Mutations in a nanobody directed at a bacterial Sel1 repeat family protein

The starting design is a nanobody (VHH) of 124 residues that lies against a mostly helical surface of a bacterial Sel1 repeat family protein, chiefly through its CDR2 and CDR3 loops. All structures and binding outcomes described here are computational predictions, not measurements.

Target sequence: MILADYIAGEEANQRGDRQTAFQEFYAAAQKGDGRAYGKLGSMYLYGLGTKKDYHQAYIWFHMGYLTGERESERFRDAASSMMNRKEYLKAVDAAEIQRVKLNLGTEPPQQMPPKPNR

Starting nanobody: QVKLEESGGGSVQTGGSLRLTCAASGRTSSISQMGWFRQAPGKEREFVSGILVFVGLVGYADSVKGRFTISRDNAKNTVDLQMNSLKPEDTAIYYCAALEGLSWDEDPDKYDYWGQGTQVTVSS

Here is the predicted structure of the unmutated complex.
């Protein structure tokens, strides 16, 4: 069940076990658990538990963006800025393939503005 | 301008626990990573623990893994370090630090903001 993978990833993260956290968040993300998208993107962007990979970071931050994670848009764009045009276009194509695999929409859900914070 | 203020330091015996808190104030929206460093007398400042504030991914120095836990309270804009099973080797001034970049970094020279430090003393 995809819920167990995400929970195991968080448990590994809390104890600092980056390799296990990556493996579990990767599995959760591949199975469509949206809570894992931004975490997986970050692990690729920073090279935590895996080699740094801006192509993969772009893909998973884009999935996070499509589920309504506003910070994922910013980090997706940061990943794209680390790639040349050929690399970027390949990442866009790969992200579309991943979006279809995960059965996600082409735009984020309409969100109400967050309540004002102090 | 970002200001960081540590609290919770003190003296305990070997095996004891302390909880440090770092409160961040000012223009904190650009902070990507917060962390803790420590400096023992005659030694260089060394990384203890860090947290990516967006996603809550954490990291620890090998010497503290399994004993220390870092956490963040987004509502209070604080980062805590729970220190358990303390040893005399943990005696140091502990500094909160914050970084604006997009790299995970454990090098103190890469951190943009620093607190003034809080003393932790662990007696035999």
């Amino acid at each position: 069940m995809i819920l167990a993978d995400y929970i195991a990833g968080e448990e590994a993260n809390q104890r600092g076990d980056r390799q296990t956290a990556f493996q579990e968040f990767y599995a959760a993300a591949q199975k469509g658990d949206g809570r894992a998208y931004g975490k997986l993107g970050s692990m690729y962007l920073y090279g935590l538990g895996t080699k740094k990979d801006y192509h993969q970071a772009y893909i998973w931050f884009h999935m996070g963006y499509l589920t309504g994670e506003r910070e994922s848009e910013r980090f997706r764009d940061a990943a794209s800025s680390m790639m040349n045009r050929k690399e970027y276009l390949k990442a866009v194509d790969a992200a579309e393939i991943q979006r279809v695999k995960l059965n996600l929409g082409t735009e984020p859900p309409q969100q109400m503005p967050p309540k004002p914070n102090r | 301008q970002v200001k960081l203020e540590e609290s919770g330091g003190g003296s305990v015996q070997t095996g004891g626990s302390l909880r440090l808190t770092c409160a961040a104030s000012g223009r904190t929206s650009s902070i990507s990573q917060m962390g803790w460093f420590r400096q023992a007398p005659g030694k260089e400042r060394e990384f203890v623990s860090g947290i990516l504030v967006f996603v809550g991914l954490v990291g620890y120095a090998d010497s503290v893994k399994g004993r220390f836990t870092i956490s963040r309270d987004n509502a209070k804009n604080t980062v805590d370090l729970q220190m358990n099973s303390l040893k005399p080797e943990d005696t140091a001034i502990y500094y909160c630090a914050a970084l604006e970049g997009l790299s995970w970094d454990e090098d103190p020279d890469k951190y943009d903001y620093w607190g003034q430090g809080t003393q932790v003393t662990v007696s035999s």

Numbering is sequential along each chain, not by an antibody scheme. In CDR2, Leu52 touches target Tyr46, Phe54 rests on target Glu71 and Phe75, and Leu57 meets target Met43. The loop's backbone hydrogen bonds to target Lys39 at Val55, and to target Asn13 at Gly56 and Val58. Framework Tyr60 bonds to the backbone of target Gln14. In CDR3, Leu102 lies against target Phe75 and Ala78, and Trp104 against target Tyr46. All mutations are in the nanobody, and each variant is built on and compared with the running best, initially this design.

Leu52 to Tyr is predicted to destabilize the complex and is dropped. The tyrosine keeps the contact with target Tyr46 and also reaches target Leu48. The added contact does not explain the result, though the larger, more polar ring may fit less comfortably.

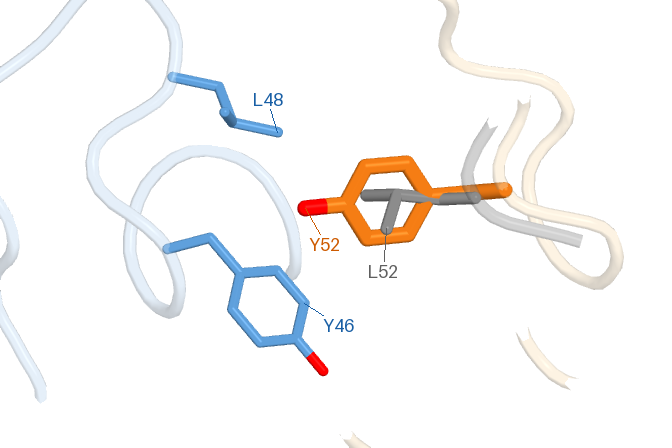
Leu52 to Tyr, with the old side chain in gray, the new in orange, and target Tyr46 and Leu48 in blue. Each close-up shows one of several predicted models, with close polar atoms joined by dashes; some don't hold up in repeat predictions, and the text doesn't count them.

With Val55 to Leu and Leu57 to Ile, computed binding goes down, and neither is kept. Residue 55 retains its backbone bond, but its side chain leaves target Lys39 and reaches Phe61 and Phe75. Ile57 adds target Lys39 and Leu48 to Met43. Wider hydrophobic contact need not mean a better fit, and neither mutation can be singled out.

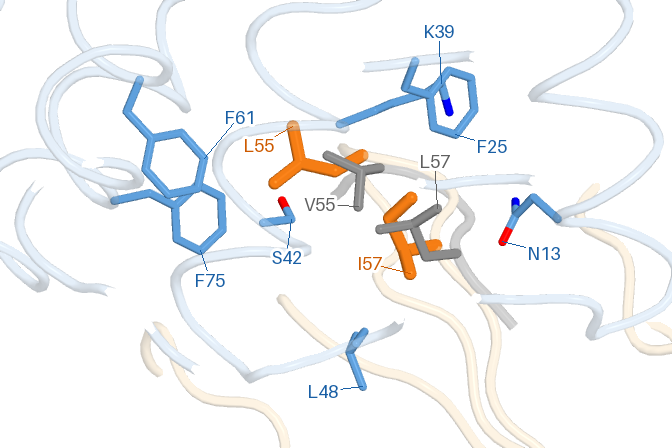
Val55 to Leu and Leu57 to Ile, with target residues including Lys39, Leu48, Phe61 and Phe75.

The variant combining Phe54 to Arg and Leu102 to Gly is expected to be a weaker binder and is set aside. Arg54 forms a salt bridge with target Glu71, but also lies near the like charge of target Arg74. Gly102 keeps the backbone bond to target Tyr46 while giving up leucine's contacts with Phe75 and Ala78. Repulsion, lost hydrophobic contact or both could outweigh the salt bridge.

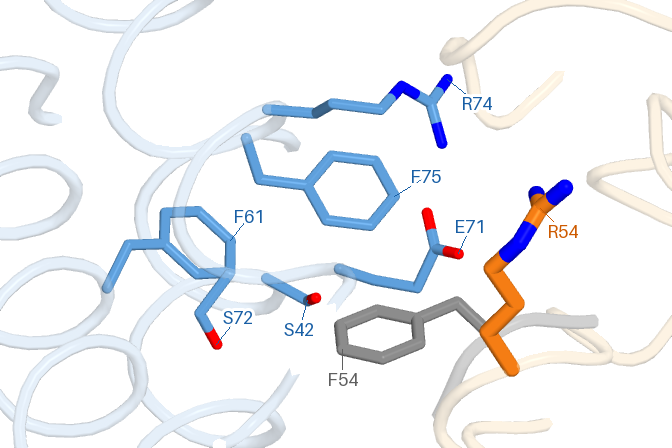
Phe54 to Arg, with target residues including Glu71, Arg74 and Phe75.

Val58 to Ala with Ser103 to Phe leaves predicted affinity about the same, so the starting design stays. Ala58 loses side-chain contact with target Asn13 but keeps the backbone bond, which may be what matters there. Residue 103 only grazes target Tyr46 in either form.

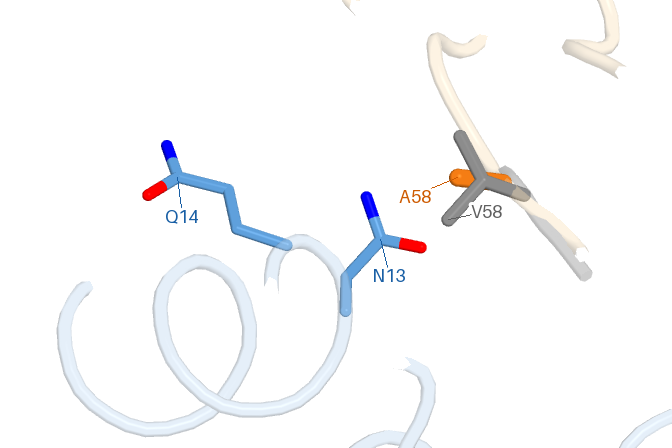
Val58 to Ala beside target Asn13 and Gln14.

Gln33 to Met, in CDR1, is predicted to stabilize the complex, and this variant becomes the running best. Neither side chain makes a lasting contact with the target, so the contacts do not account for the gain.

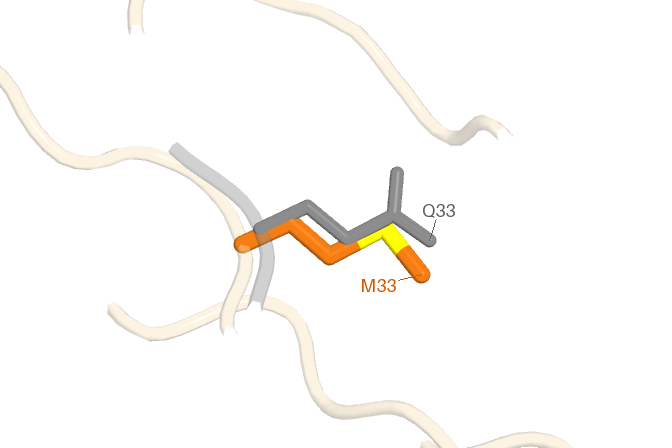
Gln33 to Met, with no target residue near enough to draw.

When Trp104 to Arg is paired with Pro108 to Phe, predicted affinity falls sharply, and both are discarded. Residue 104 leaves target Tyr46 for Met82, while Phe108 merely brushes target Arg18. The hydrogen bonds from nanobody Tyr60 and Leu102 disappear, although some new contacts form elsewhere. Removing an aromatic contact and a loop-stiffening proline together may shift how the nanobody sits.

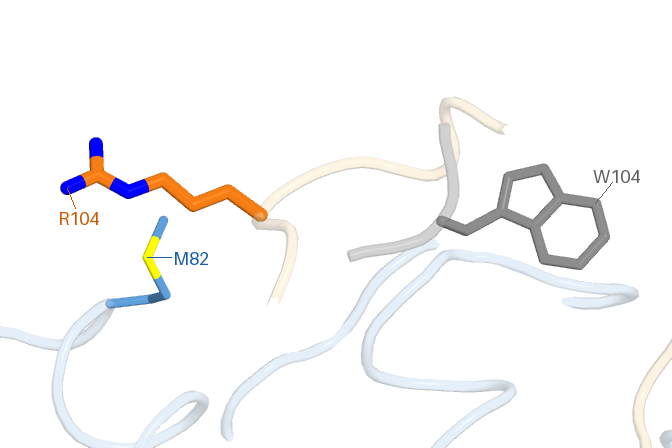
Trp104 to Arg near target Met82, with the old nanobody overlaid on the new pose.

After Val55 to Thr, computed binding is essentially unchanged, and the running best keeps valine. Threonine loses the contact with target Gly38 but still touches Lys39 and bonds to it through the backbone. Its similar size and branching probably make it an easy substitute.

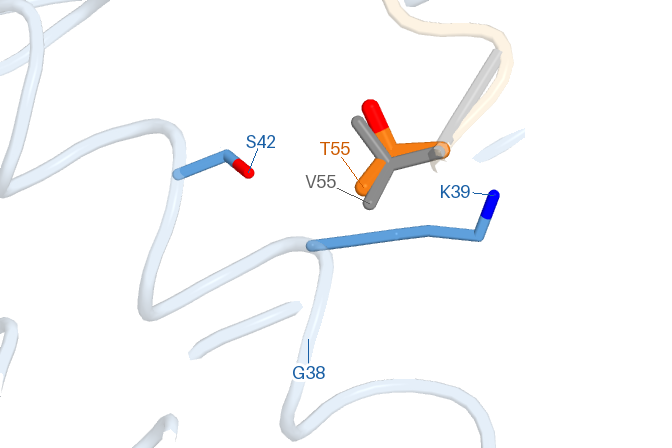
Val55 to Thr beside target Gly38, Lys39 and Ser42.

Gly56 to His makes little difference to predicted affinity and is not carried forward. The backbone bond to target Asn13 survives. Elsewhere, nanobody Phe54 gains target Glu69, while nanobody Leu57 loses target Met43 and nanobody Leu102 loses its bond to target Tyr46. These changes may offset one another.

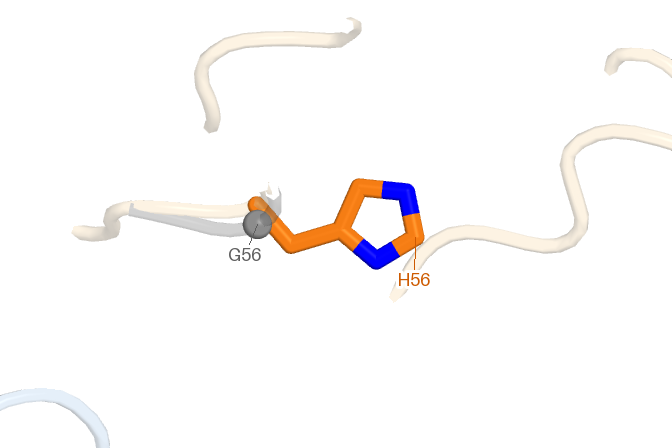
Gly56 to His, with no target residue within drawing range.

Together, Phe54 to Val and Ser103 to Trp are predicted to destabilize the complex, and the running best stands. Valine still touches target Glu71 but no longer reaches Phe75, and Trp103 only skims target Tyr46 and Met82. The lost contact between aromatic rings is a plausible cause, though it is not isolated here.

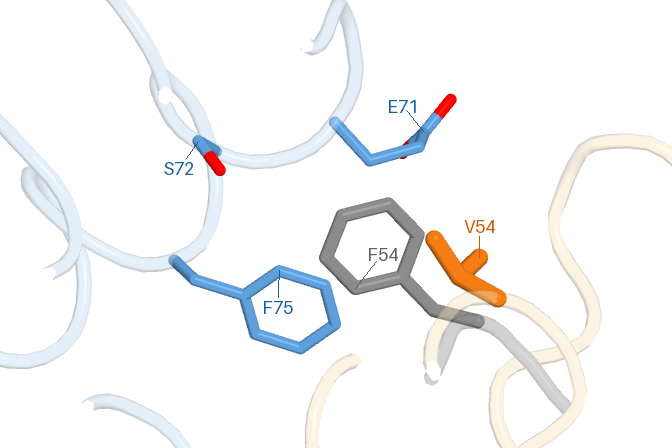
Phe54 to Val beside target Glu71, Ser72 and Phe75.

With Ser32 to Asn and Val55 to Thr, computed binding goes up, and both join Met33 in the running best. Ser32 has no consistent partner, whereas the longer asparagine hydrogen bonds to target Arg74, a good donor for an amide oxygen. Thr55 keeps its hold on target Lys39. Nearby, nanobody Phe54 gains target Phe61, nanobody Leu57 trades target Lys39 for Leu48, and nanobody Leu102 loses its backbone bond. Since Thr55 alone is neutral, the gain probably comes from Asn32 or from the pairing.

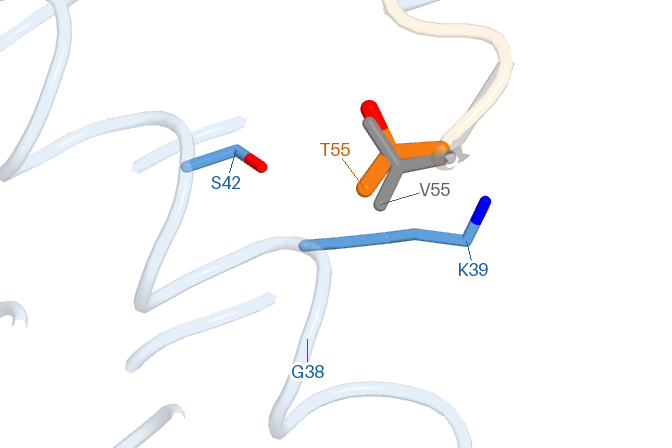
Val55 to Thr, shown with target Gly38, Lys39 and Ser42.

Adding Leu102 to Ile and Lys110 to Gly gives what is expected to be a stronger binder, which becomes the running best. Leu102 at this stage touches only target Phe75, while isoleucine reaches Tyr46, Phe75 and Ala78. Branching closer to the backbone may suit this hydrophobic patch. Residue 110 has no lasting target contact in either form, but an indirect contribution cannot be excluded.

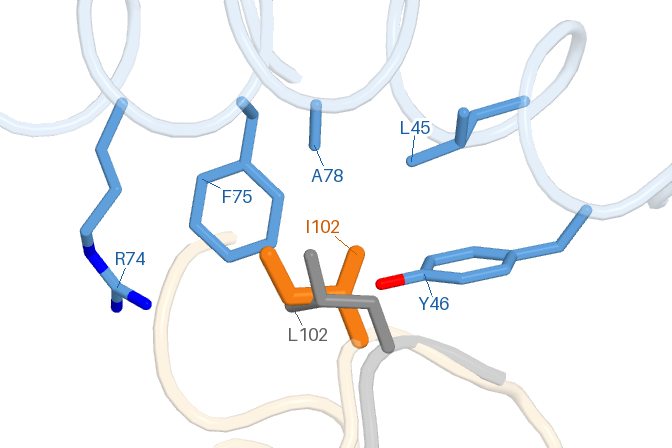
Leu102 to Ile among target Leu45, Tyr46, Arg74, Phe75 and Ala78.

Phe54 to Tyr with Leu57 to Val is predicted to destabilize the complex greatly, and neither is retained. In the running best, Phe54 nestles among target Gly38, Phe61, Glu69, Glu71, Ser72 and Phe75. Tyrosine keeps only Glu71 and Phe75, perhaps because its hydroxyl does not fit the pocket. The shorter Val57 loses target Ser42 and Leu48, so both mutations may contribute. A new hydrogen bond from Thr55 to target Ser42 does not compensate.

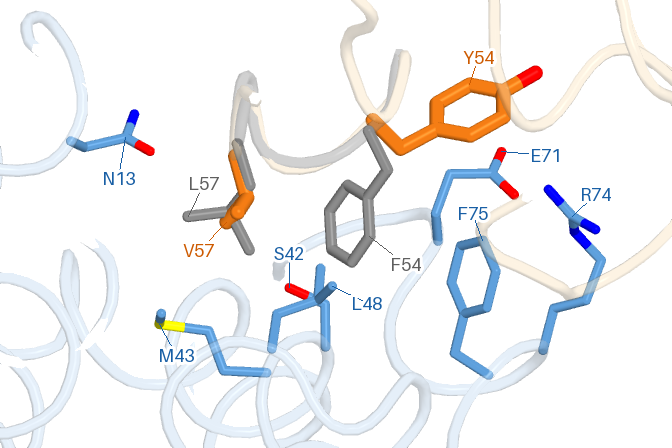
Phe54 to Tyr and Leu57 to Val, with target residues including Ser42, Met43, Leu48, Glu71 and Phe75.

For Phe54 to Val combined with Glu106 to Gly, computed binding goes down steeply, and the variant is dropped. Valine touches only target Glu71, and glycine removes the salt bridge between Glu106 and target Arg18. Nanobody Tyr60 also loses its hydrogen bond. The vacated pocket and the missing charge pair could both matter, despite new contacts from Ile102 to target Leu45 and Met82.

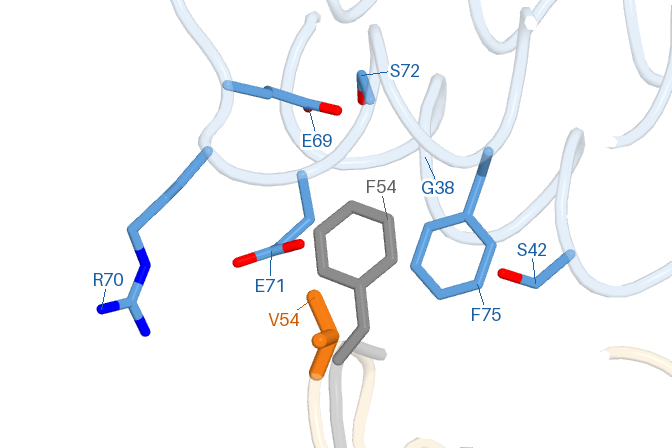
Phe54 to Val, with target residues including Gly38, Glu69, Glu71, Ser72 and Phe75.

A variant carrying Asn32 to His and Thr55 to Ser is expected to be a weaker binder and is not kept. Histidine hydrogen bonds to target Tyr46 in place of Arg74 and leans against Tyr46 and Phe75. Serine retains the backbone bond to target Lys39 but loses the packing there, and nanobody Phe54 slips away from target Glu69 and Ser72. Either the Arg74 bond or threonine's methyl group may help seat the loops.

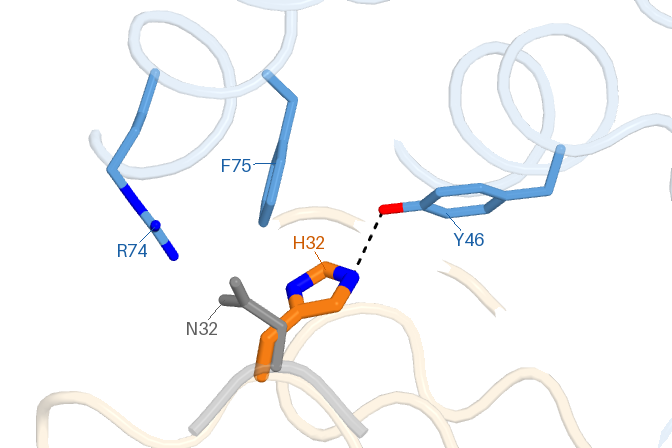
Asn32 to His beside target Tyr46, Arg74 and Phe75.

With Asn32 to Gln and Gly59 to Glu, predicted affinity falls by a wide margin, leaving the running best in place. Glutamine touches target Phe75 but loses the Arg74 bond, suggesting that the amide's reach matters. Where glycine scarcely meets target Arg18, Glu59 forms a salt bridge with it, while nanobody Ile102 loses target Tyr46. The new charge pair does not rescue the variant, and replacing glycine may carry its own cost.

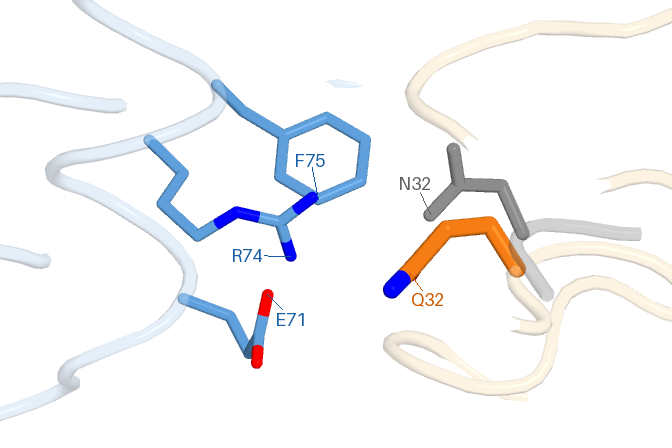
Asn32 to Gln beside target Glu71, Arg74 and Phe75.

Phe54 to Arg, on its own, is predicted to destabilize the complex severely and is discarded. Arginine keeps target Glu71 and Phe75 but loses Gly38, Phe61, Glu69 and Ser72, and the bond from Asn32 to target Arg74 also goes. Despite its glutamates, the pocket appears to prefer a nonpolar ring to a flexible, positively charged chain.

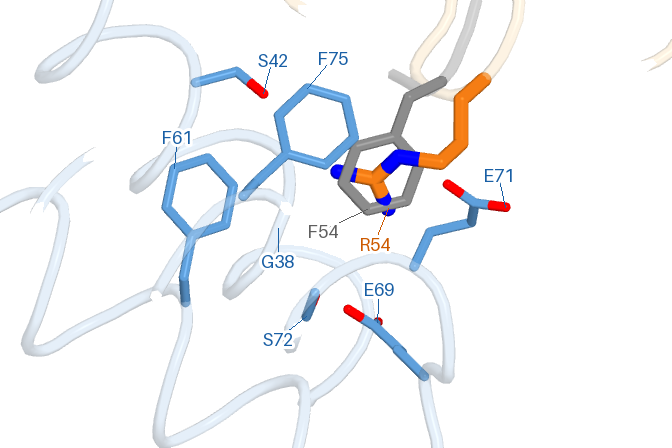
Phe54 to Arg, with target residues including Gly38, Phe61, Glu69, Glu71, Ser72 and Phe75.

The best design overall carries Ser32 to Asn, Gln33 to Met, Val55 to Thr, Leu102 to Ile and Lys110 to Gly. It is expected to be a much stronger binder than the starting design, and its interface is predicted with confidence.

Final nanobody: QVKLEESGGGSVQTGGSLRLTCAASGRTSSINMMGWFRQAPGKEREFVSGILVFTGLVGYADSVKGRFTISRDNAKNTVDLQMNSLKPEDTAIYYCAALEGISWDEDPDGYDYWGQGTQVTVSS

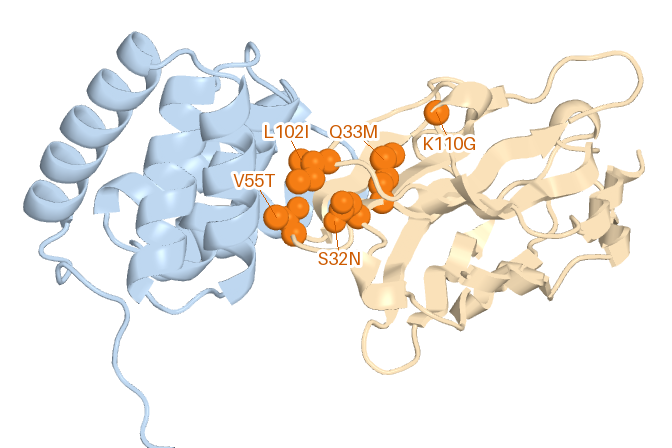
The final complex, with the target in pale blue, the nanobody in pale orange and the mutated side chains as orange spheres.

Against this target, the predictions favor phenylalanine at nanobody position 54, in the pocket bordered by target Phe61 and Phe75. They favor asparagine at 32 to reach target Arg74, and a branched hydrophobic residue such as isoleucine at 102 against target Tyr46, Phe75 and Ala78, although both preferences rest on paired mutations. Position 55 suits a compact valine or threonine, and methionine at 33 helps for reasons the contacts do not reveal. The best design also keeps leucines at 52 and 57, Trp104 against target Tyr46, Glu106 paired with target Arg18, and the hydrogen bonds from Tyr60 and the CDR2 backbone to target Gln14, Asn13 and Lys39. The predictions argue against arginine, valine or tyrosine at 54, against tyrosine at 52, and against gaining a salt bridge at the expense of established packing and hydrogen bonds.